The target was an enoyl-CoA hydratase/isomerase family protein from Pseudonocardiaceae.

Target sequence: MLDLEERDGVAVIHLHGRGHNRLDTQLLWRLAAAMEFVGPSRPVVLTGHRATFAIGAEVAPPGAGDLLAAQDTALRAVSGHPAPVIAAVNGDAIDTGFALAAAADFRLMERGLIGTVFSPRGAAPLSAAARELVHSAFVRCGVPTPSGALAFTAAEVESAGFVERPRRVAHLLDEAVRHARGIVRIPQQA

Starting nanobody, numbered sequentially along the chain: QVQLVESGGGLVQAGGSLRLSCAVSGRTPSNPAVGWFRQAPGKEREFVATIEWLFEITLYADSVKGRFTISRDTAKNMVFLQMNSLKIEDTALYYCAVLDLSRGGDVKNAADYDYWGQGTQVTVSS

Every structure and outcome here was computed, and nothing was measured in a lab.

## Design 1

L59->V/D106->H on the target: probable large impairment. In the parent sequence, L59 in CDR2 lay against target E5 and F37, and D106 in CDR3 formed a salt bridge with target R42. The variant could not be placed reliably. A shorter side chain, a lost negative charge or both may have been responsible.

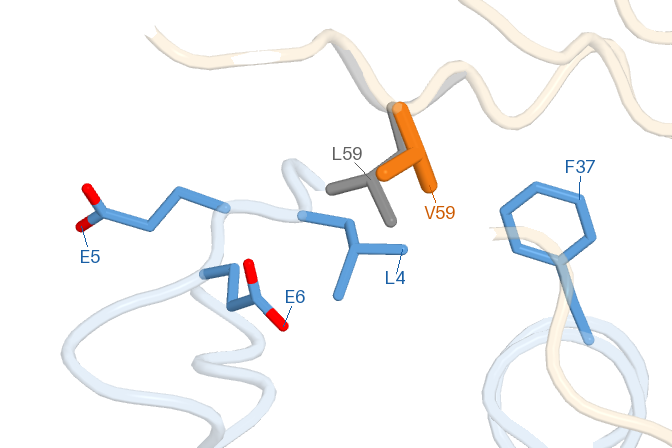
L59->V laid onto the parent's pose near target L4, E5, E6 and F37, with the old side chain gray, the new one orange and target residues blue. Each close-up shows one of several predicted models, with close polar atoms joined by dashes; the text counts only contacts that most of the models share.

## Design 2

The binder with E52->Y/I57->L was predicted to be a much weaker hit than the parent sequence. Both positions are in CDR2, where E52 had touched target F37 and I57 had covered target L4, A33, A34 and F37. No dependable pose emerged. Tyrosine may have crowded F37, but the swaps were not separated.

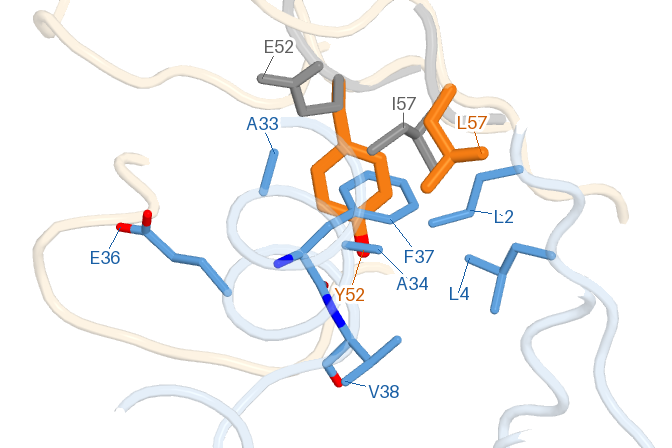
E52->Y/I57->L laid onto the parent's pose near target L4, A33, A34 and F37.

## Design 3

The F55->L/L59->F variant was predicted to bind far less strongly than the parent sequence. F55 in CDR2 had rested on target W29, R30 and A33, with a backbone hydrogen bond to R30, while L59 met target E5 and F37. The variant's placement was uncertain, so a poor fit at either site was only an inference.

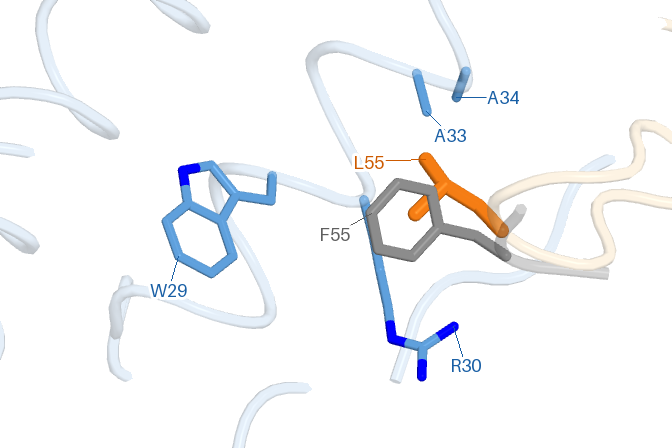
F55->L laid onto the parent's pose near target W29, R30 and A33.

## Design 4

E52->H/K108->L on the target: probable improvement, and both swaps were carried forward. H52 kept the contact with target F37 and added target A33, plausibly suiting this nonpolar patch better than a carboxylate. In CDR3, K108 had formed a salt bridge with target E6 but sat near the like-charged R42. L108 gave up both interactions and lay against R42.

Elsewhere, binder L59 lost target F37, binder S102 lost its backbone hydrogen bond to target E36, and framework D62 approached the like-charged target E6.

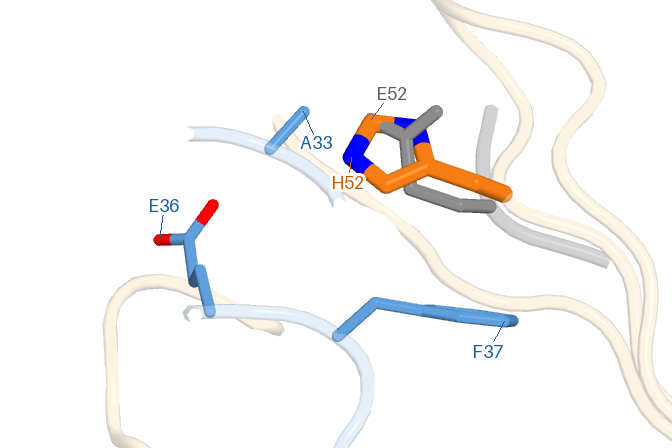
E52->H beside target A33, E36 and F37.

## Design 5

The binder with F55->Y/I57->L was modelled as a much weaker hit than the parent sequence. Y55 held target R30 and A33 but lost W29, and L57 held target A33, A34 and F37 but lost L4. Binder H52 also left target A33, although L59 regained F37. Thinner coverage of the nonpolar surface may have accounted for the drop.

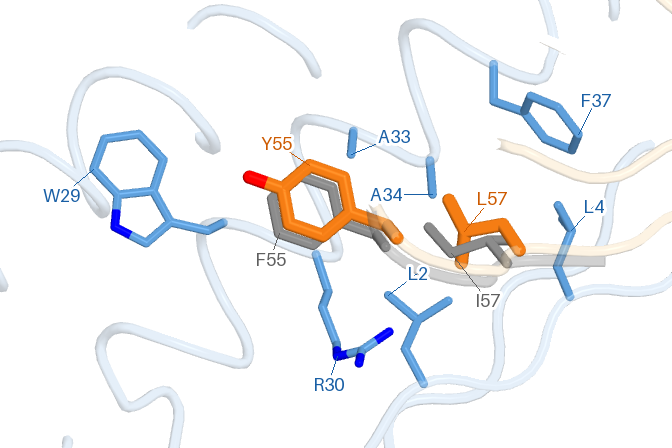
F55->Y/I57->L among target L4, W29, R30, A33, A34 and F37.

## Design 6

In the predictions, the N31->S/R103->K/V107->P variant bound more strongly than the parent sequence, which it replaced. S31 in CDR1 kept the hydrogen bond to target E36. In CDR3, position 103 had no lasting contact before or after, and P107 met target F37 as valine had. Binder L59 regained F37. Proline may have stiffened the loop, but no single swap could be credited.

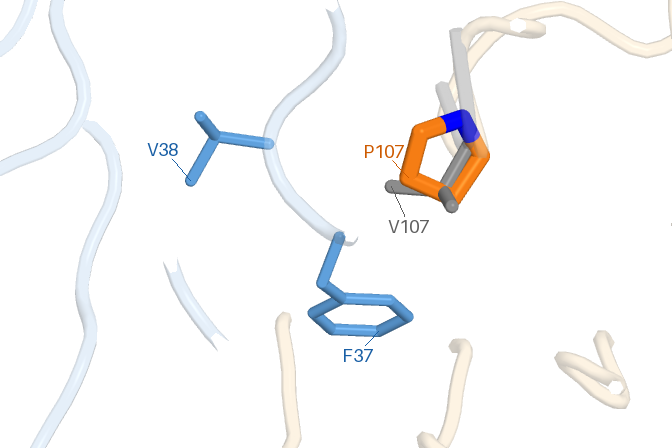
V107->P beside target F37 and V38.

## Design 7

I51->N/F55->W/T58->N/L59->K on the target: probable large impairment. Within CDR2, I51 had grazed target F37 and T58 had grazed L4 and F37. F55 had covered target W29, R30 and A33, and L59 had spanned target L4, E5, E6 and F37. The variant had no trustworthy pose. Added polarity near F37 or the bulk of tryptophan could have disturbed the fit.

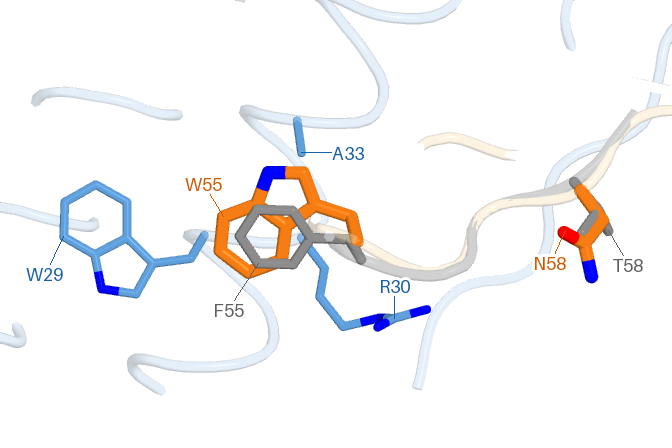
F55->W/T58->N laid onto the parent's pose, with target W29, R30 and A33.

## Design 8

The binder with P32->F/F55->Y/I57->L/D100->I was a stronger predicted hit and became the parent sequence. Y55 kept all of phenylalanine's contacts, this time including target W29. L57 again lost target L4, and binder P107 gained target V38. Positions 32 in CDR1 and 100 in CDR3 made no steady target contact before or after.

The same F55->Y/I57->L pair had fared badly in design 5, so its effect seemed to depend on context. The swaps at 32 and 100, or those inherited from design 6, may have reshaped the loops.

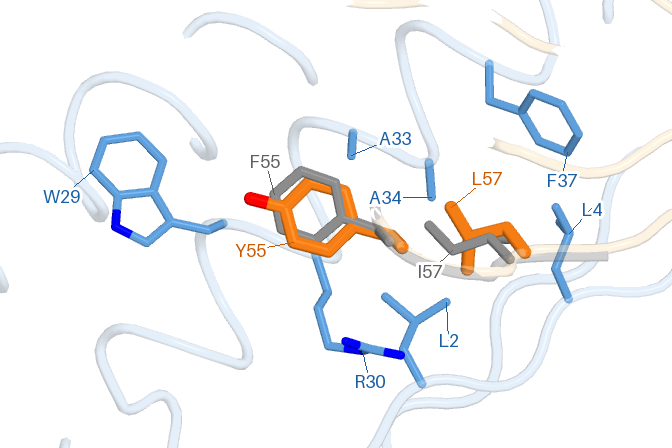
F55->Y/I57->L with target L4, W29, R30, A33, A34 and F37.

## Design 9

The L57->G/L101->V variant was expected to bind far less strongly than the parent sequence. L57 had covered target A33, A34 and F37, and L101 in CDR3 had lain against target E36 and F37. No reliable complex was found. Both swaps removed nonpolar bulk around F37, and glycine may also have loosened CDR2.

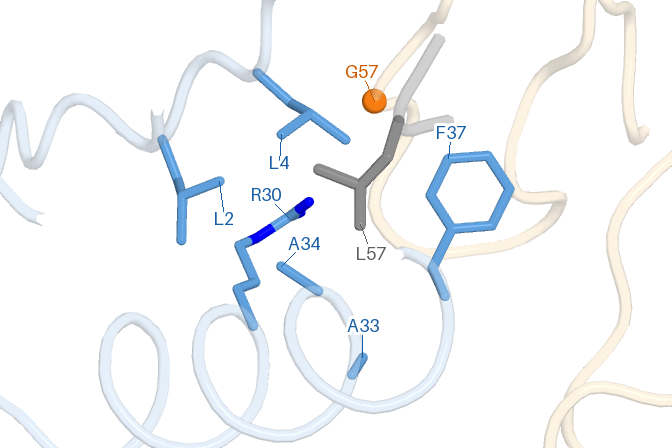
L57->G near target A33, A34 and F37.

## Design 10

T50->M/G104->W on the target: probable large impairment. T50 in CDR2 had sat against target F37, and G104 in CDR3 had only brushed target P40. The variant's position on the target was unresolved. Both new side chains were larger, so crowding was a plausible cause.

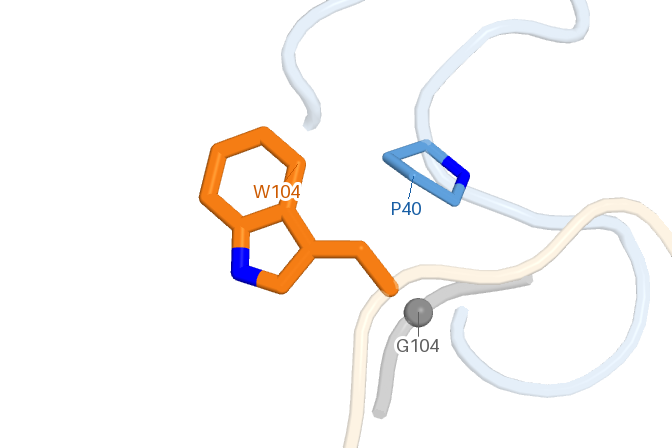
G104->W laid onto the parent's pose near target P40.

## Design 11

The binder with L59->F/P107->K was computed to be a much weaker hit than the parent sequence. F59 kept target E6 and F37 but lost L4 and E5. K107 still touched target F37 and hydrogen-bonded to the backbone of F37 and V38, but brought a positive charge near target R42.

Binder D106 traded its R42 salt bridge for a hydrogen bond to target S41. Binder Y55 lost its hydrogen bond to target R30, and L57 left target A33 as H52 regained it. The new contacts apparently did not offset the losses.

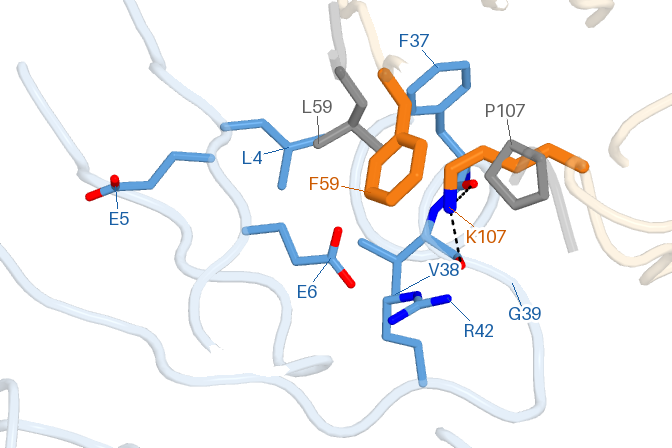
L59->F/P107->K with target L4, E5, E6, F37, V38 and R42.

## Design 12

The I51->P/T58->S/L108->P variant was modelled as binding far less strongly than the parent sequence, and in a different pose. Positions 51 and 58 lost their light contacts around target F37. L108 had skimmed target E6 and R42, whereas P108 met target R121. Two new prolines may have distorted the backbone supporting the original interface.

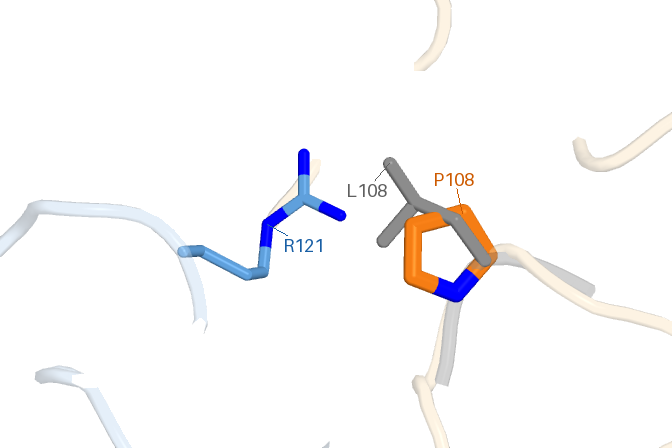
L108->P near target R121, with the old binder laid onto the new pose.

## Design 13

S31->E/L101->I on the target: probable wash, so the parent sequence stayed. E31 replaced the hydrogen bond to target E36 with a like-charge approach. I101 kept target E36 and F37, while binder L59 lost F37. The result suggested that the hydrogen bond at 31 was dispensable, unless isoleucine made up for it.

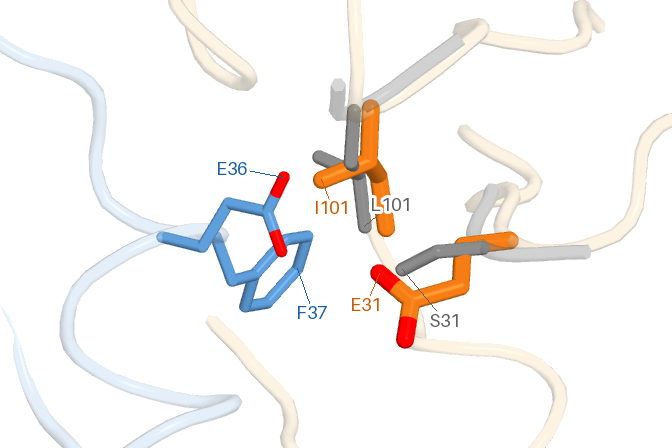
S31->E/L101->I beside target E36 and F37.

## Design 14

The binder with Y55->Q/L101->N was a weaker predicted hit than the parent sequence. Q55 kept target R30 and A33, including the backbone hydrogen bond, but lost W29. N101 kept target E36 but lost F37. Each polar amide gave up an aromatic partner, which probably reduced the buried nonpolar surface.

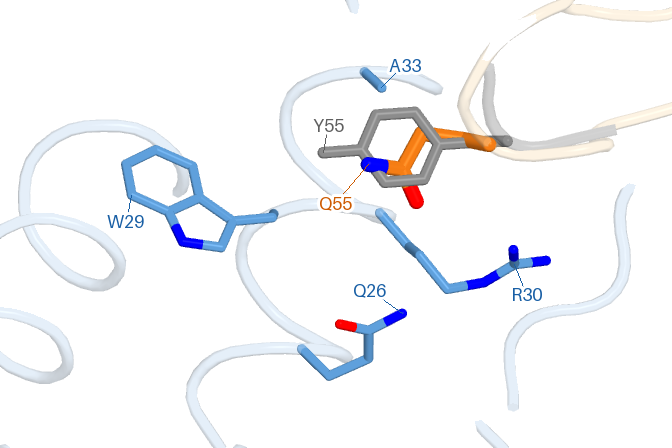
Y55->Q near target W29, R30 and A33.

## Design 15

The A33->K/S102->M/G104->S/L108->E variant was predicted to bind far less strongly than the parent sequence. Binder K33 in CDR1 touched target F37 as alanine had, but put a charge beside the ring. M102 lost serine's slight contact with target E36, and S104 still brushed target P40. E108 formed a salt bridge with target R42 while nearing the like-charged E6.

Binder D106 gained hydrogen bonds to target S41, but binder S31, Y55 and L101 lost their links to target E36, W29 and F37, respectively. Gains at the edge seemed unable to repay losses along the helix.

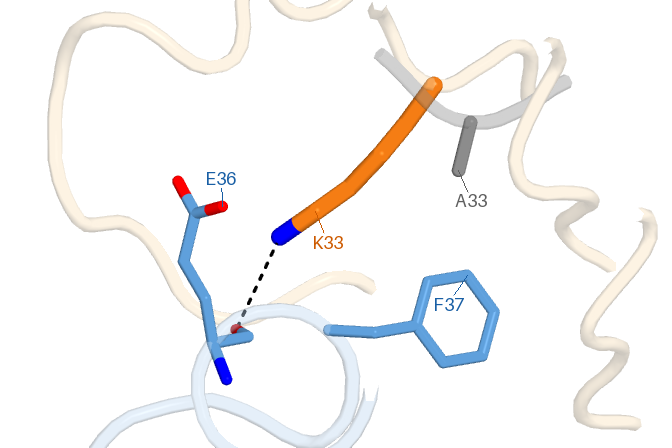
Binder A33->K beside target E36 and F37.

## Design 16

A33->T/T50->I/L59->F/G104->D on the target: probable large impairment. Binder T33 and I50 still met target F37, F59 exchanged target L4 and E5 for R42, and D104 left target P40. Binder K65 gained a salt bridge with target E6, and D106 reached P40. However, binder S31 and Y55 lost their hydrogen bonds, and L57 left target A33. Three larger side chains around F37 may have pushed the binder out of register.

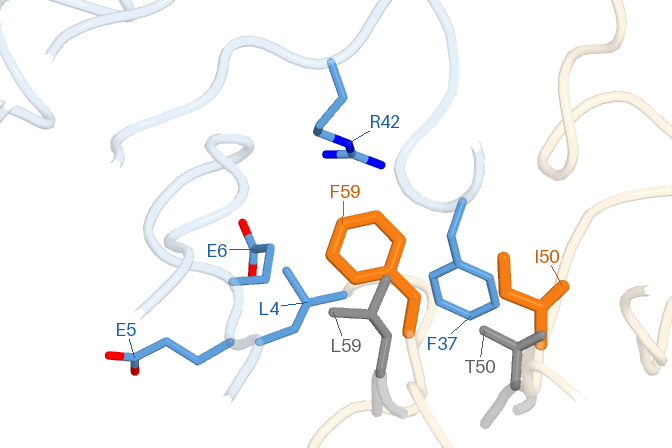
T50->I/L59->F with target L4, E5, E6, F37 and R42.

## Overall result

Design 8 was the best, with a confidently modelled interface and a predicted binding far better than the starting nanobody's. It combined the swaps from designs 4, 6 and 8.

Final sequence: QVQLVESGGGLVQAGGSLRLSCAVSGRTPSSFAVGWFRQAPGKEREFVATIHWLYELTLYADSVKGRFTISRDTAKNMVFLQMNSLKIEDTALYYCAVLILSKGGDPLNAADYDYWGQGTQVTVSS

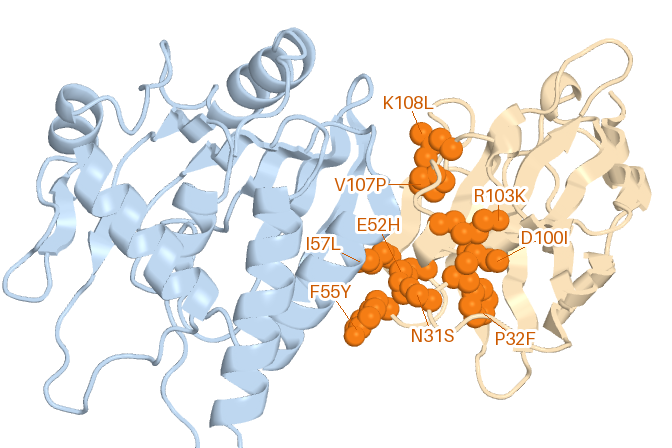
The final complex, with the target pale blue, the binder pale orange and side chains differing from the start as orange spheres.

## What the predictions favored

The interface centred on target F37, enclosed by binder A33, T50, H52, L57, L59, L101 and P107. The predictions favored small residues at binder 33 and 50, histidine at 52, leucine or isoleucine at 57 and 101, leucine at 59 and proline at 107. At binder 55, they favored phenylalanine or, in a suitable context, tyrosine, lying over target W29, R30 and A33. At the edge, the best design kept D106 paired with target R42 and an uncharged leucine at 108, between target E6 and R42. The hydrogen bond from binder 31 to target E36 appeared less important.

The predictions disfavored designs that crowded or stripped the enclosure around target F37, made binder 55 and 101 polar, or put lysine at 107 near target R42. All three designs with phenylalanine at 59 fared much worse. Because swaps always came in groups, these preferences for single positions remained inferences.